A binder for this site on thioredoxin disulfide isomerase from Flavobacteriia faced a mixed chemical problem: aromatic rings and free backbone groups on loops, bordered by positively charged lysines and arginines. All structures and binding outcomes described here were computed rather than measured.

Target: MKKAVLLFLVFCGTTLMAQDWQPSWEVATKTSETTNKPILLVFSGSDWCAPCIKLDRDIWSTQVFQAFAKDHLVLYKADFPRRKANQLPEPLATQNKQLAAQLNAKGYFPLVVMLSTKKEVLGQTAYLNISPEEYTNKLKAMAANE

Starting minibinder: MEIKEEIYSSKEEYLERILELAEKLYDDPEDVEFILEDVFDYIEEMAEEGDEIQFIFMDGKGVQYRLYLKQ

In the 71-residue starting design, the second strand paired with the backbone of target Trp48 and Ala50. The binder's second helix ran between two basic patches on the target, Lys54/Arg57 and Arg82/Arg83, while its N-terminus and third strand met the target loop around Tyr108.

## Candidate 1: M1L/G62M

M1L/G62M scored far below the starting design. Binder Met1 had rested against target Tyr108, and the backbone of binder loop residue Gly62 had hydrogen-bonded to it. The edited binder could not be placed reliably, leaving no new contacts to interpret.

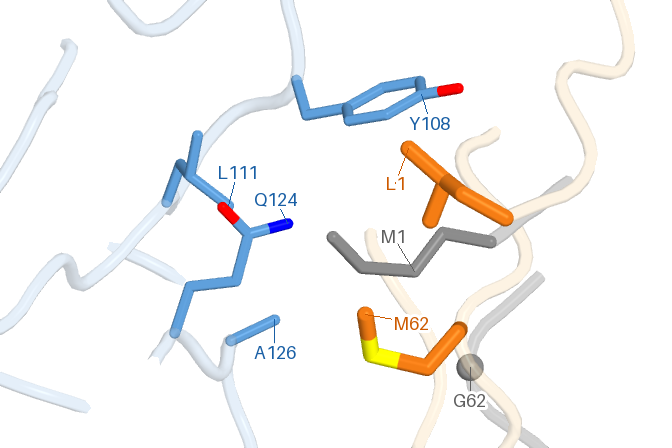
M1L/G62M near target Tyr108, with old side chains in gray, new ones in orange and target residues in blue. Only one of the repeated predictions is pictured each time, with dashes for its possible hydrogen bonds; only those that persist from model to model count as bonds in the text.

## Candidate 2: F34M/E52D

F34M/E52D was expected to hurt binding greatly. On the binder helix, Phe34 had covered target Ile53 and Arg57, whereas methionine reached only Arg57. In the binder loop, Asp52 lacked the backbone hydrogen bond that Glu52 had made to target Arg82. Either loss could have mattered.

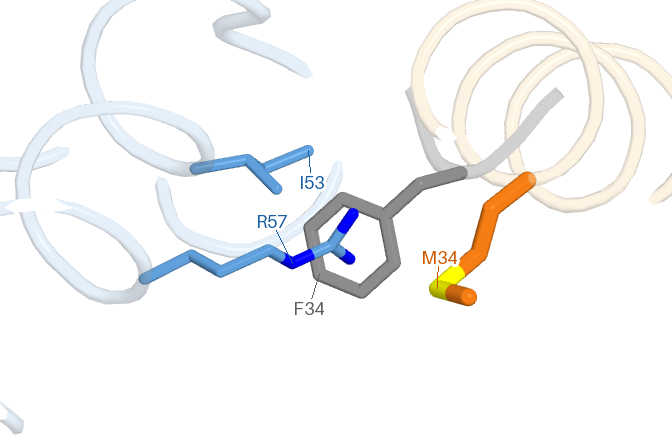
F34M beside target Ile53 and Arg57.

## Candidate 3: E49R/F55Y/G62A

With E49R/F55Y/G62A, predicted affinity decreased. Binder loop residue 49 traded a glancing contact with target Lys84 for a hydrogen bond to the Arg82 backbone. Binder Tyr55 still lay against target Trp48 and Ala50, and Ala62 kept its backbone bond to target Tyr108. These contacts did not explain the decline.

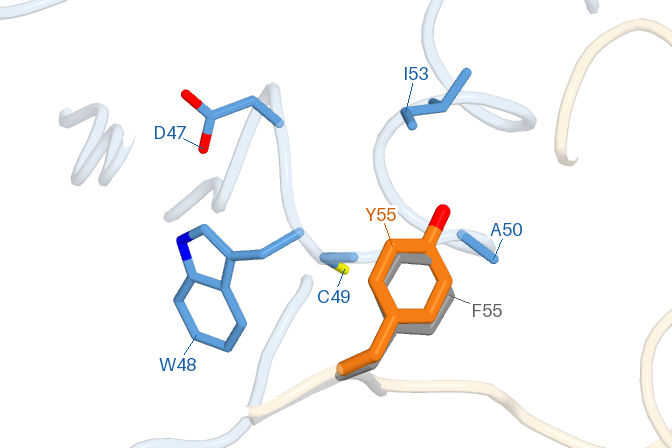
F55Y with target Trp48, Ala50 and their neighbors.

## Candidate 4: D38K/Q54L

D38K/Q54L scored above the start and became the running best. On the binder helix, Asp38 had only grazed target Arg83, while lysine leaned on target Ile53. On the strand, Leu54 kept glutamine's contact with target Trp48 and added Arg82, although binder Glu52 lost its bond to that arginine. Better nonpolar packing from either edit may have been responsible.

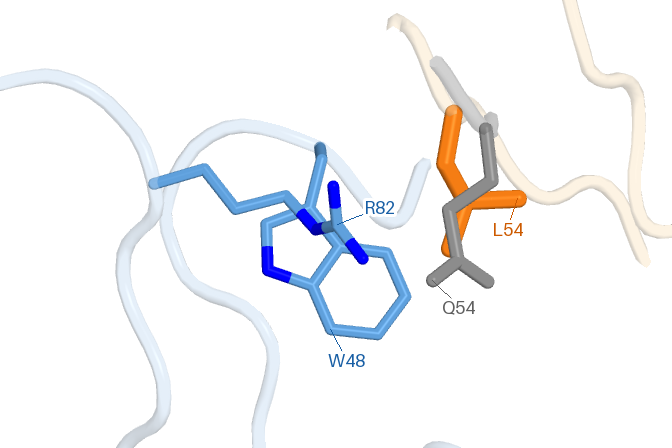
Q54L beside target Trp48 and Arg82.

## Candidate 5: I35A/E45R

The helix edits I35A/E45R were predicted to be severely damaging, and no dependable complex emerged. Binder Ile35 had sat against target Ala50, Ile53 and Lys54, and Glu45 had formed a salt bridge to target Arg83. Alanine presumably gave up packing, while arginine may have brought like charges together.

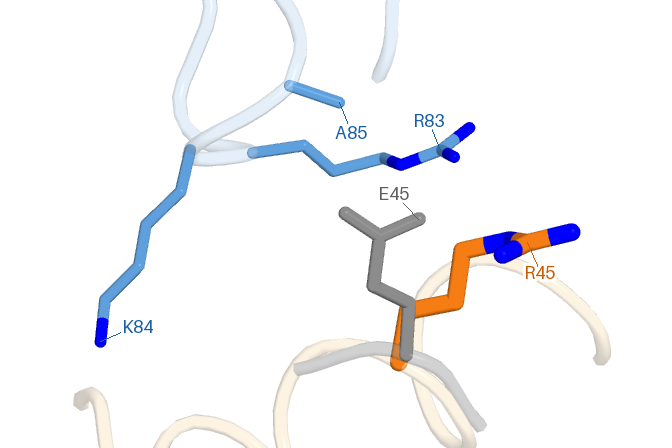
E45R near target Arg83, Lys84 and Ala85.

## Candidate 6: M1I/E2V

M1I/E2V scored far below the running best. Binder Ile1 stayed against target Tyr108 and added a backbone hydrogen bond, while Val2 lost glutamate's faint contact there. Binder Met58 and Gly62 both let go of that tyrosine, suggesting that the altered N-terminus disturbed the nearby loop.

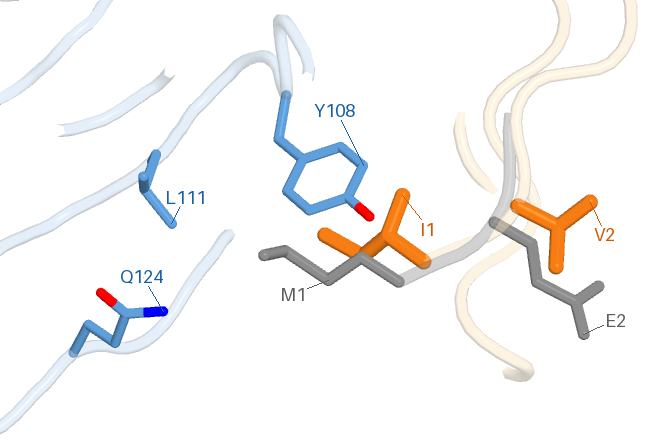
M1I/E2V near target Tyr108, Leu111 and Gln124.

## Candidate 7: I35W/M58Y

Predicted affinity decreased sharply with I35W/M58Y. Binder Ile35 had fitted against the target helix, and loop residue Met58 against target Pro51, Tyr108 and Tyr127. Crowding by a larger ring was plausible, but without a trustworthy model of the complex the cause remained open.

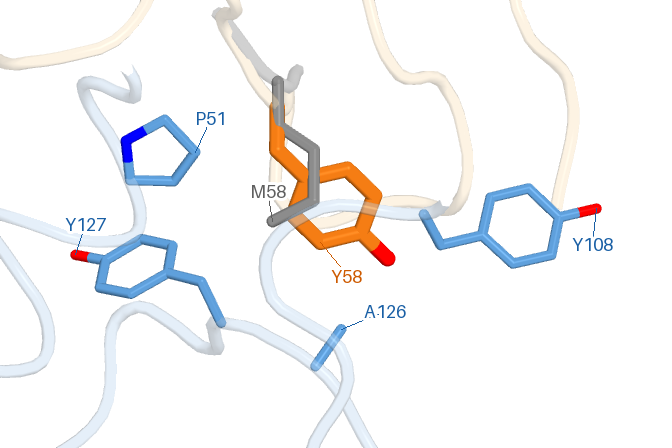
M58Y near target Pro51, Tyr108, Ala126 and Tyr127.

## Candidate 8: M1I/K38L

M1I/K38L was expected to hurt substantially. Binder Ile1 still touched target Tyr108, but Leu38 only brushed target Asp47 and Ile53, loosening lysine's packing on the latter. As in candidate 6, binder Met58 left target Tyr108, which cast suspicion on the shared M1I without isolating it.

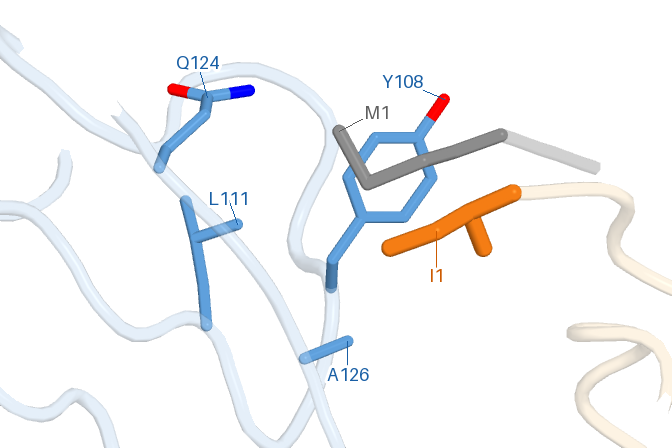
M1I with target Tyr108, Leu111, Gln124 and Ala126.

## Candidate 9: E45Y/E52Y

E45Y/E52Y scored far below the running best. Binder Tyr45 lay against target Arg83 and Lys84 and bonded to the nearby backbone, while Tyr52 turned a marginal contact with target Arg82 into packing and a hydrogen bond. The salt bridge to target Arg83 disappeared, however. At this basic patch, charge probably mattered more than added contact.

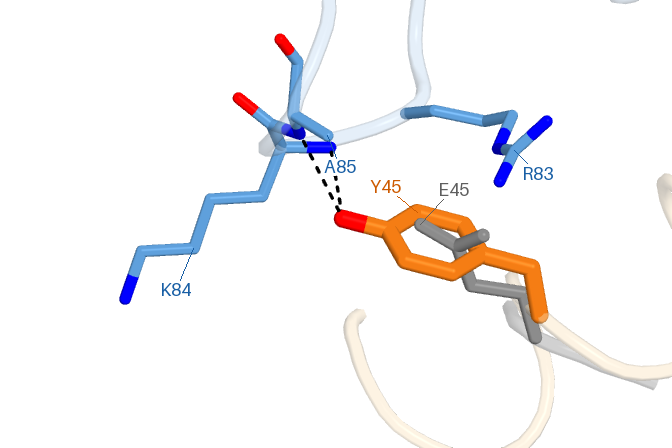
E45Y beside target Arg83, Lys84 and Ala85.

## Candidate 10: E45D/F55W

E45D/F55W was predicted to be advantageous and joined D38K/Q54L in the running best. Binder Asp45 preserved the salt bridge to target Arg83, though not the bond to the Lys84 backbone. Where binder Phe55 had met target Trp48 and Ala50, tryptophan also spread over Asp47, Cys49 and Ile53. A broader ring alongside a conserved charge offered a likely explanation for the pair's gain.

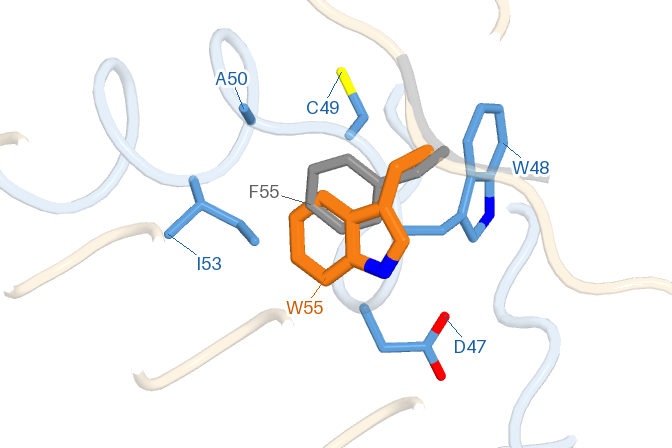
F55W among target Asp47, Trp48, Cys49, Ala50 and Ile53.

## Candidate 11: I56Q/F57L

The strand edits I56Q/F57L decreased predicted affinity. Binder Gln56 kept the backbone pairing but replaced packing against target Phe109 with a hydrogen bond to its backbone. Binder Leu57 scarcely reached target Ala50, on which phenylalanine had rested. The new polar bond may not have repaid the lost nonpolar contact.

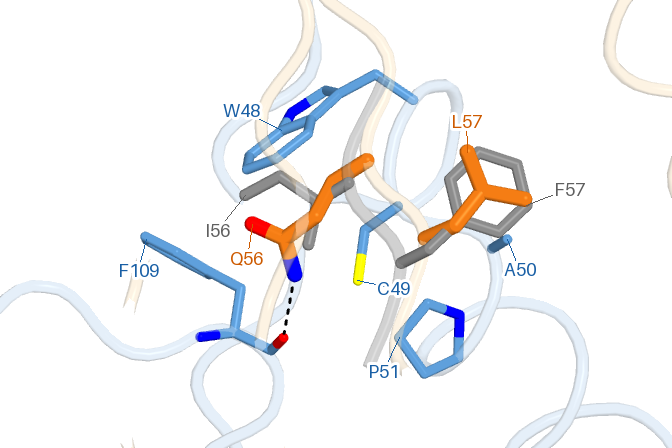
I56Q/F57L near target Trp48, Ala50, Pro51 and Phe109.

## Candidate 12: F34W/Q64E

F34W/Q64E scored below the running best. Binder Trp34 covered target Ile53 and Arg57 as phenylalanine had. On the third strand, Glu64 kept a bond to the target Phe109 backbone but lost the Gly107 bond and Tyr108 packing. Unlike glutamine, a carboxylate cannot donate a hydrogen bond to a carbonyl, which may have been the cost.

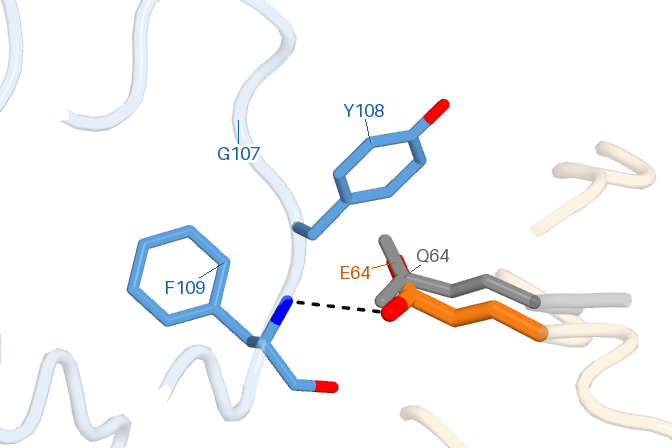
Q64E beside target Gly107, Tyr108 and Phe109.

## Candidate 13: F34W/I56S

F34W/I56S was predicted to be tolerated, scoring about level with the running best, and was not carried forward. Binder Trp34 added contact with target Lys54. Binder Ser56 lost target Phe109 but retained the backbone bonds to Trp48 and Ala50, so that pairing apparently did not require a large side chain.

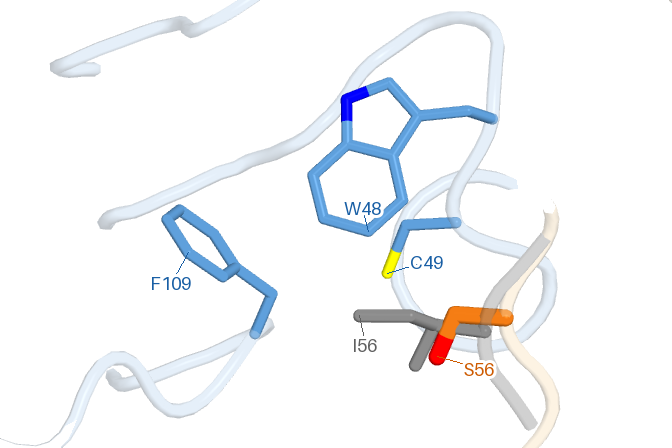
I56S near target Trp48, Cys49 and Phe109.

## Candidate 14: E52R/L54G

A large decrease in predicted affinity followed E52R/L54G. Binder Glu52 had regained its backbone bond to target Arg82 in the running best, but arginine found no stable partner. Binder Gly54 surrendered nearly all of leucine's contact with target Trp48 and Arg82. Charge repulsion, lost packing and a more flexible strand were all possible causes.

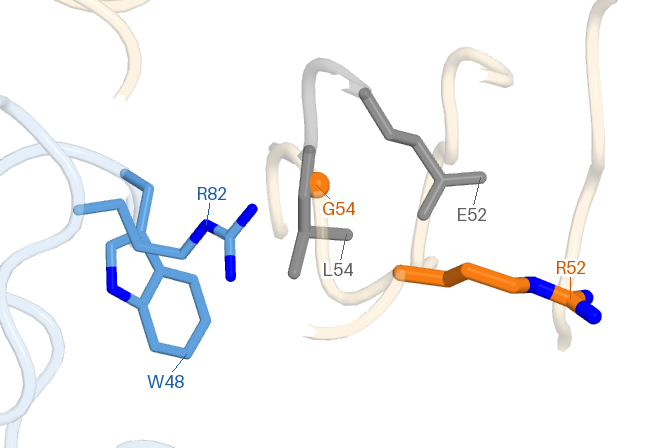
E52R/L54G beside target Trp48 and Arg82.

## Candidate 15: F57L/R66E

F57L/R66E was predicted to be highly damaging. Binder Leu57 maintained contact with target Ala50, but Glu66, on the third strand, lost arginine's hydrogen bond to the target Gly107 backbone. This echoed candidate 12 and suggested a need for donors there, although F57L could also have contributed.

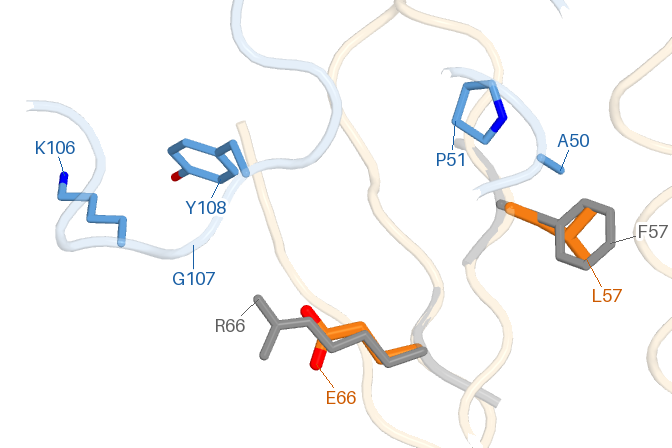
F57L/R66E with target Ala50, Pro51, Lys106, Gly107 and Tyr108.

## Candidate 16: M46Q/I56L/M58W

With M46Q/I56L/M58W, predicted affinity increased, and all three edits were kept. Binder Gln46 largely withdrew from target Arg83. Binder Leu56 preserved the backbone pairing and shifted from target Phe109 to Cys49 and Pro51. Binder Trp58 left target Pro51, where methionine had sat, for Pro110, Ala126 and Tyr127. Wider nonpolar coverage probably helped, though no edit was tested alone.

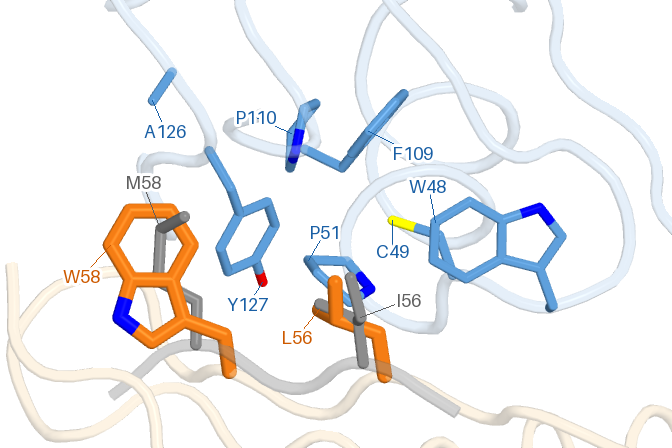
I56L/M58W among target Trp48, Cys49, Pro51, Pro110, Ala126 and Tyr127.

## The resulting design

Candidate 16 was the best overall. It carried D38K/E45D/M46Q/Q54L/F55W/I56L/M58W and scored far above the start, with a confidently predicted interface.

Final minibinder: MEIKEEIYSSKEEYLERILELAEKLYDDPEDVEFILEKVFDYIEDQAEEGDEILWLFWDGKGVQYRLYLKQ

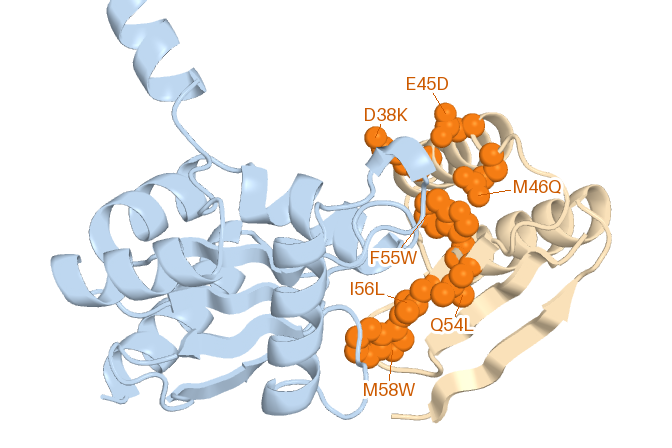
The final complex, with the target in pale blue, the binder in pale orange and side chains that differ from the start as orange spheres.

## What the predictions favored

The predictions favored a binder strand paired through residue 56 with the backbone of target Trp48 and Ala50, surrounded by nonpolar binder side chains: Leu54, Trp55, Leu56, Phe57 and Trp58. On the binder helix, Phe34, Ile35 and Lys38 covered the surface around target Ile53.

Acidic groups suited the basic edges, with binder Asp31 facing target Lys54 and Arg57, Asp45 facing target Arg83, and Glu52 facing target Arg82. The target loop from Gly107 to Phe109 was best served by binder Met1 for packing and by Gln64 and Arg66 for hydrogen bonds to its backbone.

Because edits came in groups, the cautions remained inferences. The predictions disfavored removing the binder's negative charge at 45 or 52, placing acids at 64 or 66, stripping the side chain from 54, greatly resizing Ile35 and replacing Met1.